# A minibinder against a VOC domain-containing protein

An aspartate projected from a helix of the target, a VOC domain-containing protein, offering a charged side chain and a backbone carbonyl to a 77-residue minibinder. Beside it lay a low surface of alanines, a proline and a glycine. The structures and effects described here are model-based predictions, and none was tested experimentally.

Target sequence: MAYYETNPRRNSLLGHLSFGVKSMSTCEPFYDAILAPFGIVQVFRNAPRSSAATTCGWGYGSSEPFTLFESPEAAPHGKRTHLAFNAPSRVAVKSFYEAALKNGGTSDGEPGLRTLYGENYYACFVFDPEGHRLEAVFQDPEAEQQ

Starting binder sequence: MKRLSEEEKERLRQVILDLVAKSSDPSFRARSREILARFRKGNQLAQYGLLVYYQAKEEGLDEESLEDFKRKVDEIT

Predicted starting complex, target first:
Amino acid sequence: MAYYETNPRRNSLLGHLSFGVKSMSTCEPFYDAILAPFGIVQVFRNAPRSSAATTCGWGYGSSEPFTLFESPEAAPHGKRTHLAFNAPSRVAVKSFYEAALKNGGTSDGEPGLRTLYGENYYACFVFDPEGHRLEAVFQDPEAEQQ
Amino acid sequence: MKRLSEEEKERLRQVILDLVAKSSDPSFRARSREILARFRKGNQLAQYGLLVYYQAKEEGLDEESLEDFKRKVDEIT
Repeated sequence: MAYYETNPRRNSLLGHLSFGVKSMSTCEPFYDAILAPFGIVQVFRNAPRSSAATTCGWGYGSSEPFTLFESPEAAPHGKRTHLAFNAPSRVAVKSFYEAALKNGGTSDGEPGLRTLYGENYYACFVFDPEGHRLEAVFQDPEAEQQ
Repeated sequence: MKRLSEEEKERLRQVILDLVAKSSDPSFRARSREILARFRKGNQLAQYGLLVYYQAKEEGLDEESLEDFKRKVDEIT
């Protein structure tokens, strides 16, 4: 049997995500702030004294599904690329959005229903300080059972 | 937000936990206690405090409790 079919701890198709940023001093506090409403903490930080890249990972327990690497060669995402985080509530979507705007992000769509994507699709869209496009989304699990 | 001392972070954590305790949602209370114990940075504590504030508003907690929370947070941060 395939791993995804027999592993009861399977969560999603993606095991983890990482990308580069040019300034960890800018991006670290941004991601700390926007992920806090989801209960996601920084679980790993490696800031070598030399020119080696600073690395920050966020997650829970021993899991770090989201990691940033500092690199002067980092490039912004392509125009059509974005990352969607699963939020645990509509209040968390709103808090994510406000944290982003207060910490150097910009709006790409206020919190609200996106009924074209689903009956209870509640989401917001922002850019991080380096122009990476992000989404926070809450979907009512009970509505999806219908 | 200014950098918080370890004592100020602990005071902030307790202020947030006090509002969490007033939530009518037992799952939110349990999850928040676990999450707040893990935050080490003042900005994450403050952002989670804001989440707890909005949750309390949505649950319809009295305005005096909400105002008391904001005042205590402002005194620390």

That aspartate, the target's Asp32, met Lys41 from a binder loop and Gln44 from the binder's third helix. This helix continued across a neighboring target helix bearing Ser95, Glu98 and Lys102. Each candidate was made from the working design, the best so far, and compared with it. All substitutions were in the binder.

## Gln44 to Ile, Tyr48 to Trp

The first candidate had isoleucine in place of Gln44 and tryptophan in place of Tyr48. The glutamine had hydrogen-bonded to the target backbone at Asp32 and Ile40, while the tyrosine grazed the target's Ala36 and Pro37. The predicted effect was strongly negative, with no reliable binding mode. Isoleucine cannot make those hydrogen bonds, although the bulkier ring may also have contributed.

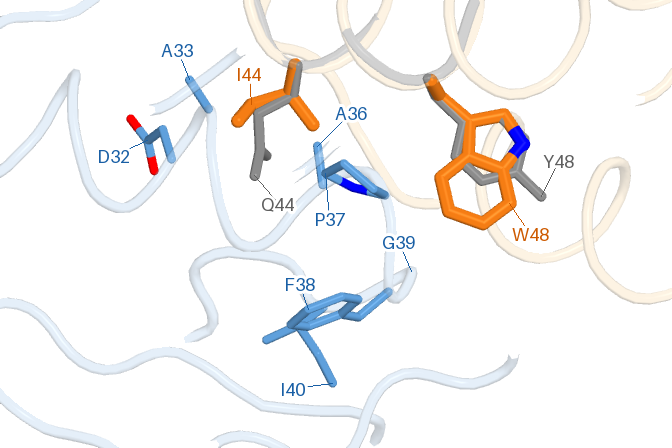
Isoleucine 44 and tryptophan 48, overlaid on the earlier pose near target Asp32, Ala36, Pro37 and Ile40, with old side chains gray, new ones orange and target residues blue. The close-ups each come from a single predicted structure, whose polar contacts are dashed; some don't hold up in repeat predictions, and the text doesn't count them.

## Arg38 to Phe, Gln55 to Phe

Phenylalanine was put in place of both Arg38, which hydrogen-bonded to the backbone of the target's Gly39, and Gln55, which brushed its Val91. The pair was predicted to be neutral and was not kept. The rings only skimmed the target's Val41 and Val91, and the binder's Glu58 settled against Val91. The arginine's hydrogen bond thus appeared dispensable.

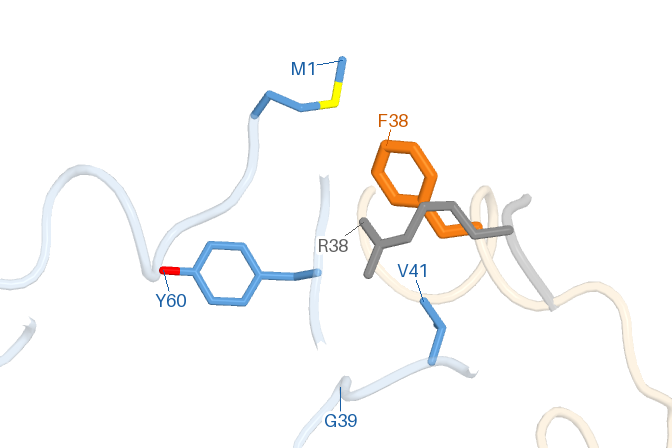
Phenylalanine in place of Arg38, near target Gly39, Val41 and Tyr60.

## Arg31 to Ile, Phe39 to Ala

Isoleucine in place of Arg31 was combined with alanine in place of Phe39. The arginine had scarcely reached the target's Pro88, whereas the phenylalanine rested on its Ala36, Gly39 and Val41. The calculation strongly disfavored this candidate and could not place it confidently. A methyl group probably left that nonpolar patch uncovered, but neither substitution was tried alone.

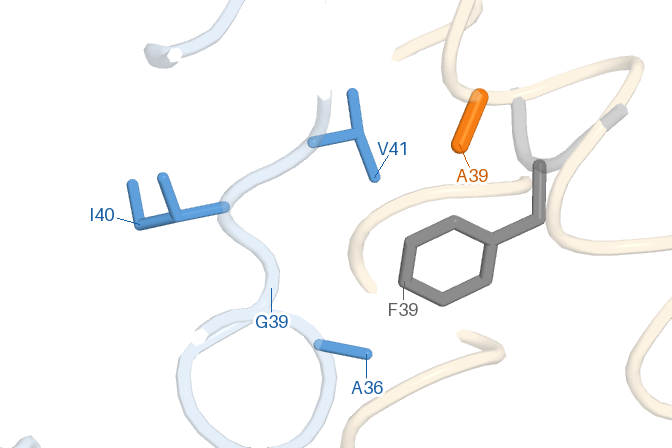
Alanine in place of Phe39, near target Ala36, Gly39 and Val41.

## Asn43 to Tyr, Tyr54 to Ile

This candidate carried tyrosine in place of Asn43, which lay loosely by the target's Pro29, Asp32 and Ala33, and isoleucine in place of Tyr54, which leaned on and hydrogen-bonded to the target's Glu98. It ranked far worse, without a dependable pose. Losing the hydroxyl at 54 or crowding position 43 could each have been responsible.

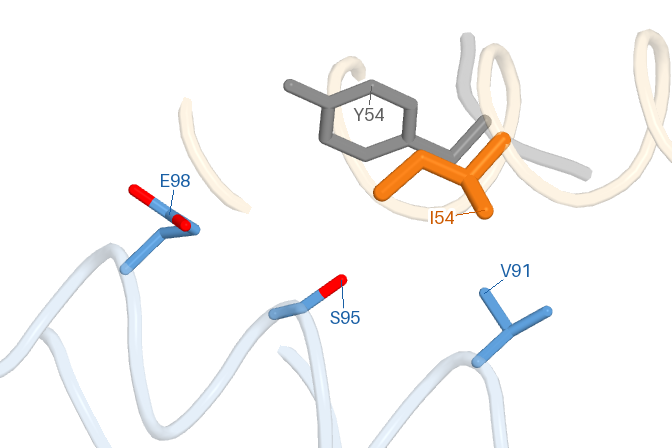
Isoleucine in place of Tyr54, near target Val91, Ser95 and Glu98.

## Gln44 to Leu

Leucine in place of Gln44 exchanged the amide that bonded to the target backbone at Asp32 and Ile40 for hydrocarbon of similar size. This was predicted to be severely deleterious, and no convincing complex formed. Backbone groups shielded from water need a polar partner, and leucine presumably covered them without providing one.

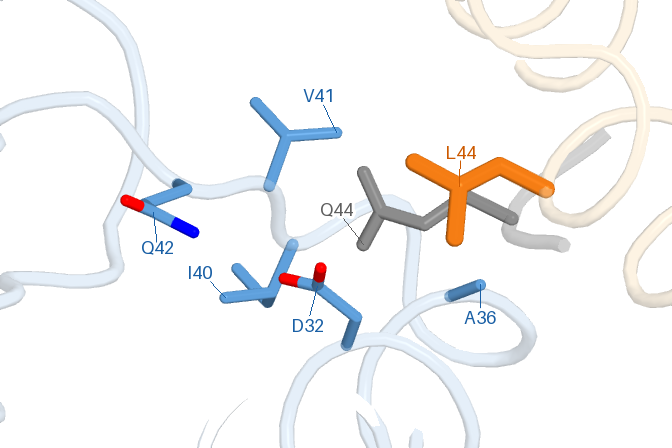
Leucine in place of Gln44, near target Asp32, Ala36 and Ile40.

## Arg38 to Lys, Tyr48 to Met, Gln55 to Ala

Lysine in place of Arg38 came with methionine in place of Tyr48 and alanine in place of Gln55. The arginine had bonded to the target's Gly39 backbone, and the others lightly touched its Ala36 and Pro37, and its Val91, respectively. The candidate was a much poorer predicted binder, with an uncertain pose. The old contacts did not readily explain so large a loss.

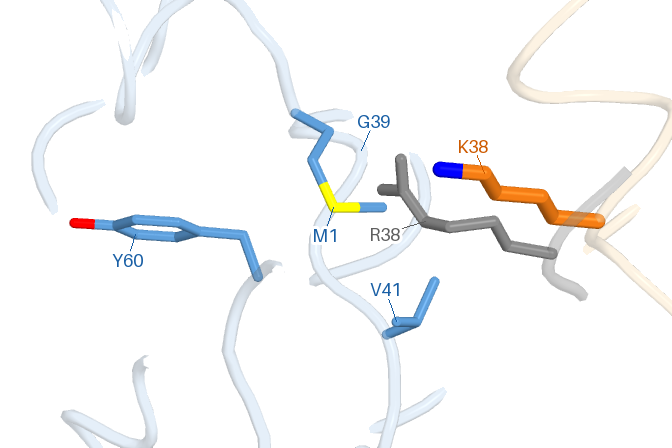
Lysine in place of Arg38, near target Gly39, Val41 and Tyr60.

## Phe39 to Leu, Leu51 to Ile, Glu58 to Met

Here leucine stood in place of Phe39, isoleucine in place of Leu51 and methionine in place of Glu58. On the target, the phenylalanine had covered Ala36, Gly39 and Val41, the leucine had nestled among Pro37, Val91, Ala92 and Ser95, and the glutamate had grazed Val91. The set was heavily disfavored and yielded no trustworthy pose. Isoleucine, which branches next to the backbone, may have fitted poorly at 51, though its effect was not isolated.

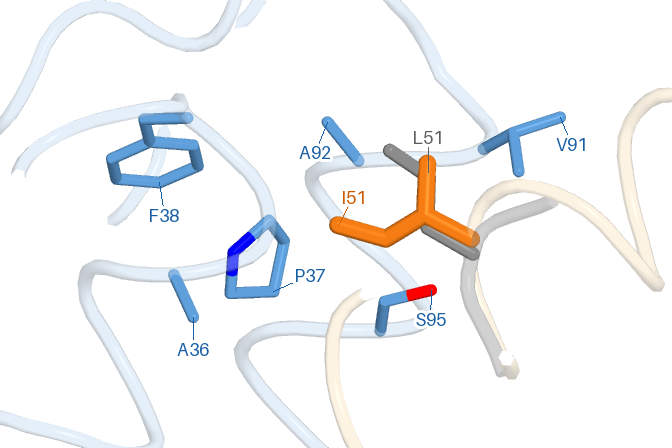
Isoleucine in place of Leu51, overlaid on the earlier pose near target Pro37, Val91, Ala92 and Ser95.

## Arg38 to Lys, Phe39 to Trp, Asn43 to Asp

Lysine in place of Arg38 and tryptophan in place of Phe39 altered both residues' contacts around the target's Gly39, and aspartate in place of Asn43 altered a light contact near its Asp32. The predicted effect was sharply negative, leaving the binding mode unresolved. An oversized ring, or repulsion between the two aspartates, was a plausible cause.

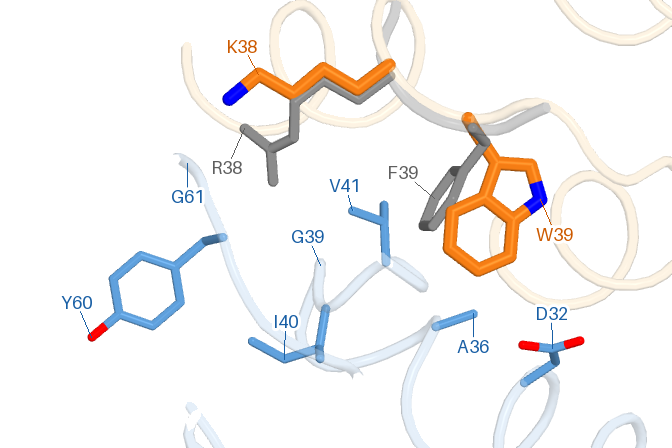
Tryptophan 39 and lysine 38, overlaid on the earlier pose near target Ala36, Gly39, Val41 and Tyr60.

## Lys41 to Gln

Glutamine was tried in place of Lys41, which formed salt bridges with the target's Glu28 and Asp32 and a hydrogen bond with its Gln42. The candidate ranked far worse and could not be docked with confidence. Glutamine can still hydrogen-bond, so the acidic pair probably required the lysine's charge and reach.

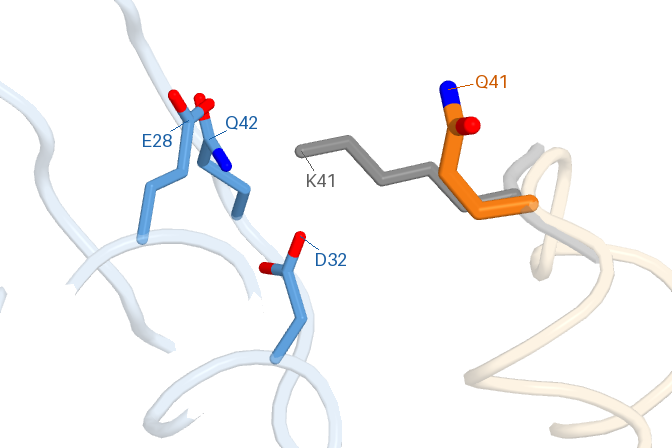
Glutamine in place of Lys41, near target Glu28, Asp32 and Gln42.

## Leu50 to Glu

Glutamate in place of Leu50 changed a residue that only brushed the target's Lys102. The substitution was predicted to be beneficial, and this candidate became the working design. The glutamate's contact with Lys102 remained slight. The binder's Gln47 gained packing against the target's Ala36 and Pro37, while Leu51 and Tyr54 lost theirs against the target's Val91 and Glu98, respectively. A polar side chain may simply have suited this charged rim better than leucine.

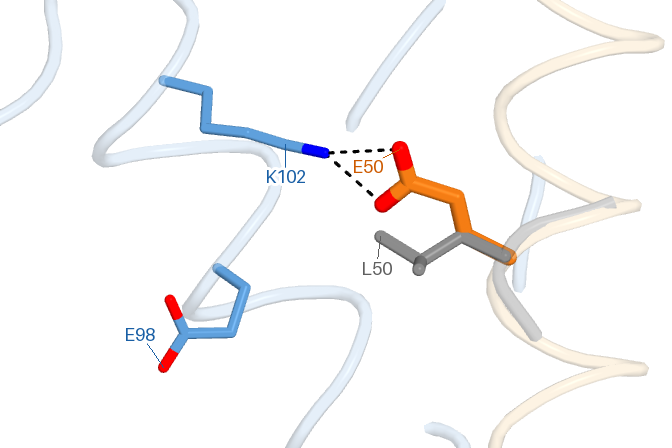
Glutamate in place of Leu50, near target Glu98 and Lys102.

## Ser27 to Ala, Asn43 to Glu, Gln44 to Val

Alanine in place of Ser27, which had no lasting target contact, accompanied glutamate in place of Asn43 and valine in place of Gln44. The asparagine had skimmed the target's Pro29 and Asp32, and the glutamine had bonded to its backbone. The candidate was a poorer predicted binder and was set aside. Val44 touched Asp32 without hydrogen bonding, Glu43 made no steady contact, and the binder's Lys41 lost its bond to the target's Gln42. A new bond from the binder's Glu34 to the target's Tyr60 apparently did not compensate.

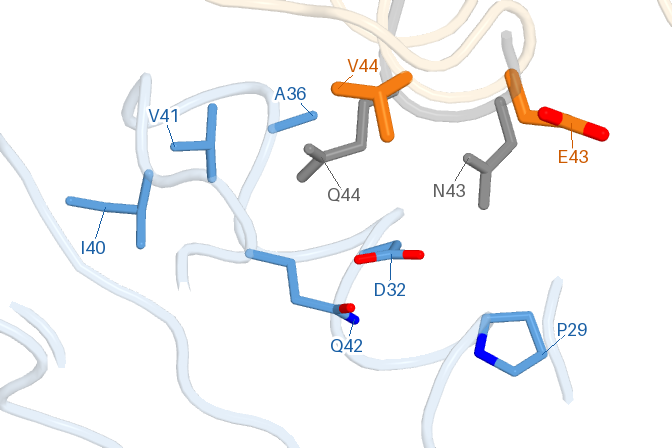
Valine 44 and glutamate 43, near target Pro29, Asp32, Ala36 and Ile40.

## Leu51 to Val

Valine in place of Leu51 shortened the side chain lying against the target's Pro37, Ala92 and Ser95. The calculation strongly disfavored it and found no secure pose. Valine probably failed to fill the space between the target helices, and it shared the early branching of the isoleucine tried before.

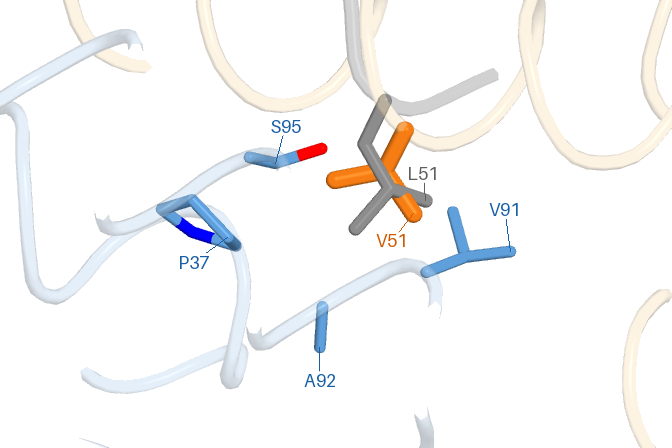
Valine in place of Leu51, near target Pro37, Val91, Ala92 and Ser95.

## Arg38 to Gln, Gln44 to Asn

Glutamine in place of Arg38 was paired with asparagine in place of Gln44. Both original residues hydrogen-bonded to the target backbone, and the arginine now also lay against the target's Tyr60. The pair was predicted to be highly deleterious, with no credible complex. Asparagine kept the amide but, being one carbon shorter, may not have reached Asp32 and Ile40. A contribution from position 38 could not be excluded.

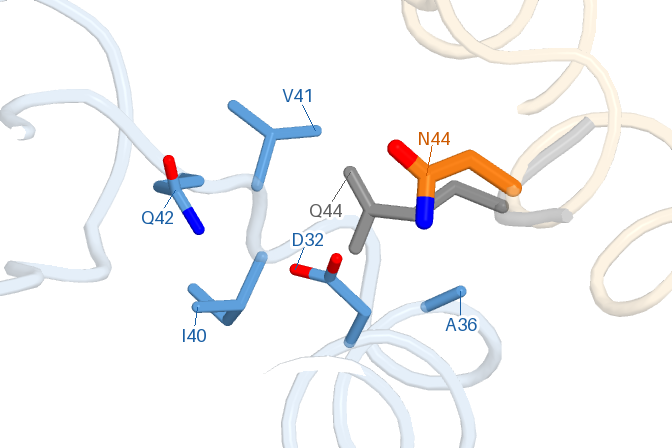
Asparagine in place of Gln44, near target Asp32, Ala36 and Ile40.

## Ile35 to Leu, Arg38 to Trp, Asn43 to His

This candidate had leucine in place of Ile35, tryptophan in place of Arg38 and histidine in place of Asn43. On the target, the isoleucine had rested on Gly39, the arginine had engaged Gly39 and Tyr60, and the asparagine had grazed Pro29 and Asp32. It ranked much worse, and its placement was unreliable. Reshaping two side chains around Gly39 may have spoiled a close fit, but no single cause emerged.

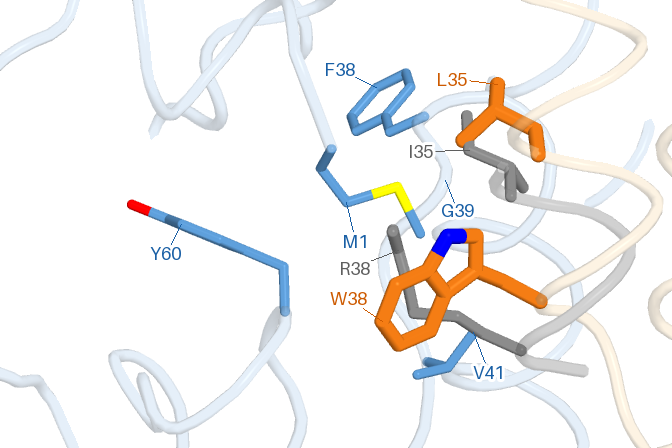
Tryptophan 38 and leucine 35, near target Phe38, Gly39, Val41 and Tyr60.

## Glu50 to Gly, Glu58 to Gln

Glycine in place of Glu50 and glutamine in place of Glu58 removed two acids that lightly touched the target, the former at Lys102 and the latter at Val91 and Lys94. The predicted effect was large and negative, with no well-defined pose. Such faint contacts explained little, but glycine may have destabilized the binder's third helix.

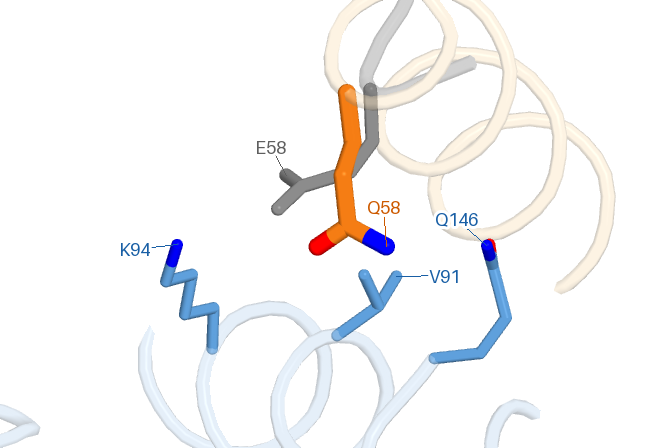
Glutamine in place of Glu58, near target Val91 and Lys94.

## Glu50 to Asp

Aspartate in place of Glu50 shortened the acid that brushed the target's Lys102. The substitution was predicted to be neutral, and the working design kept glutamate. Asp50 did form a salt bridge with Lys102, but ion pairs at an exposed edge compete with water and often add little.

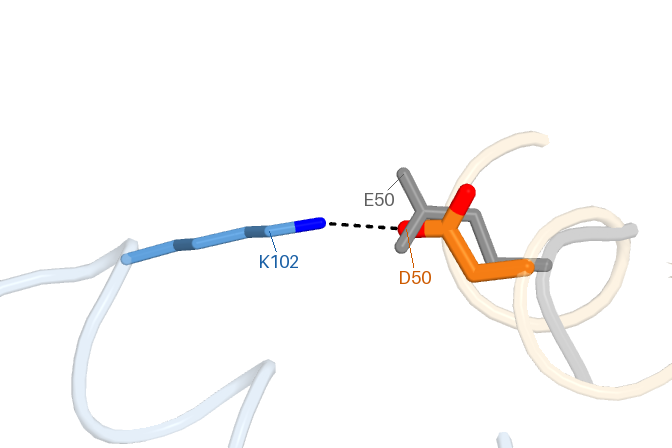
Aspartate in place of Glu50, near target Lys102.

## Gln47 to Tyr, Leu51 to Phe

Tyrosine went in place of Gln47, which lay against the target's Ala33, Ala36, Pro37 and Ala99, and phenylalanine in place of Leu51, which met its Pro37, Ala92 and Ser95. The calculation favored the pair, and both were carried forward. Tyr47 covered Ala33 and Ala99 and hydrogen-bonded to the target's Asn103, while Phe51 kept the leucine's contacts and added Val91. The binder's Arg31 gained a bond to the target's Phe38 backbone as Arg38 lost its bond to the target's Gly39. The rings probably filled this shallow surface more completely, although their contributions were not separated.

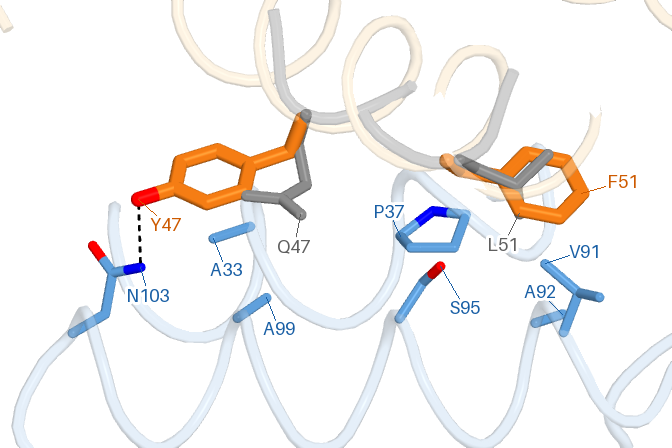
Tyrosine 47 and phenylalanine 51, near target Ala33, Pro37, Val91, Ala99 and Asn103.

## Ile16 to Val, Phe39 to Leu, Glu50 to Arg

Valine in place of Ile16, which had no steady target contact, was joined by leucine in place of Phe39 and arginine in place of Glu50. The phenylalanine had covered the target's Ala36, Gly39 and Val41, and the glutamate by now formed a salt bridge with its Lys102. The candidate was a better predicted binder and became the working design.

Leu39 retained only the Val41 contact. Arg50 paired with the target's Glu98 and lay along Lys102 despite their like charges. The binder's Tyr54 again bonded to and leaned on Glu98, and its Asn43 bonded to the target's Pro29 backbone. Firmer engagement of Glu98 was a plausible source of the gain, though no substitution was isolated. Leucine at 39 was evidently tolerated here, which cast suspicion on its companions in the earlier candidate.

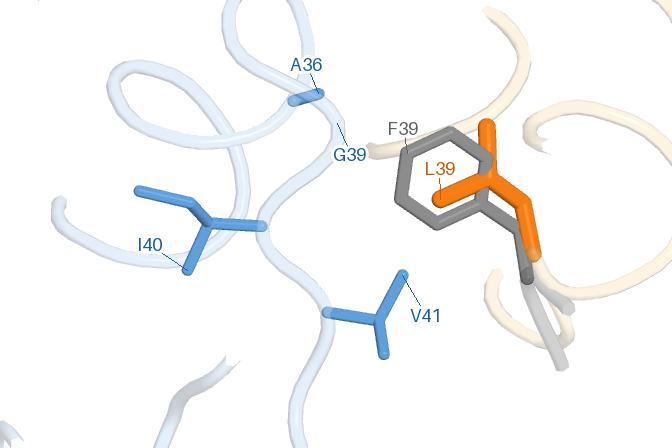
Leucine in place of Phe39, near target Ala36, Gly39 and Val41.

## What the predictions favored

That last candidate was the best overall. It ranked far above the start, with a confidently predicted interface, and carried Val16, Leu39, Tyr47, Arg50 and Phe51.

Final binder sequence: MKRLSEEEKERLRQVVLDLVAKSSDPSFRARSREILARLRKGNQLAYYGRFVYYQAKEEGLDEESLEDFKRKVDEIT

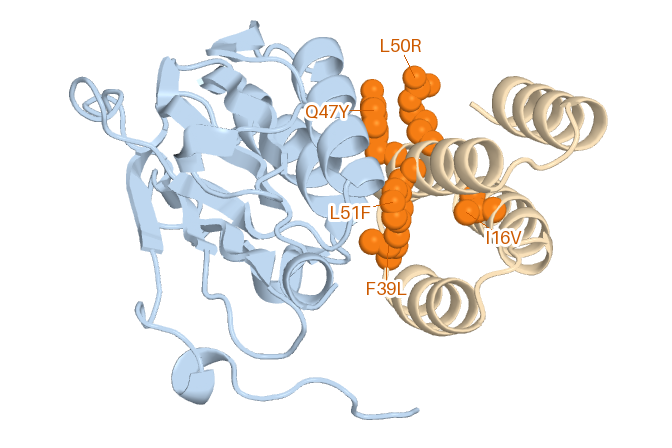
The final complex, with the target pale blue, the binder pale orange and side chains that differ from the start shown as orange spheres.

The predictions favored two polar anchors on the binder: lysine at 41 for the target's Glu28 and Asp32, and glutamine at 44 for the target backbone at Asp32 and Ile40. Beside these, they favored tyrosine at 47 together with phenylalanine at 51, spanning the target's small residues and Pro37, and a sizable nonpolar side chain at 39 against the target's Val41. At the rim, binder position 50 accepted either charge, and the best design combined arginine there with Tyr54 on the target's Glu98.

The clearest things to avoid, each shown by a single substitution, were an uncharged glutamine at 41, a nonpolar leucine at 44 and a short valine at 51. Every other replacement of Gln44 also ranked worse, as did candidates with alanine or tryptophan at 39, glycine at 50 or isoleucine at 54, but those warnings were less certain because other substitutions came with them.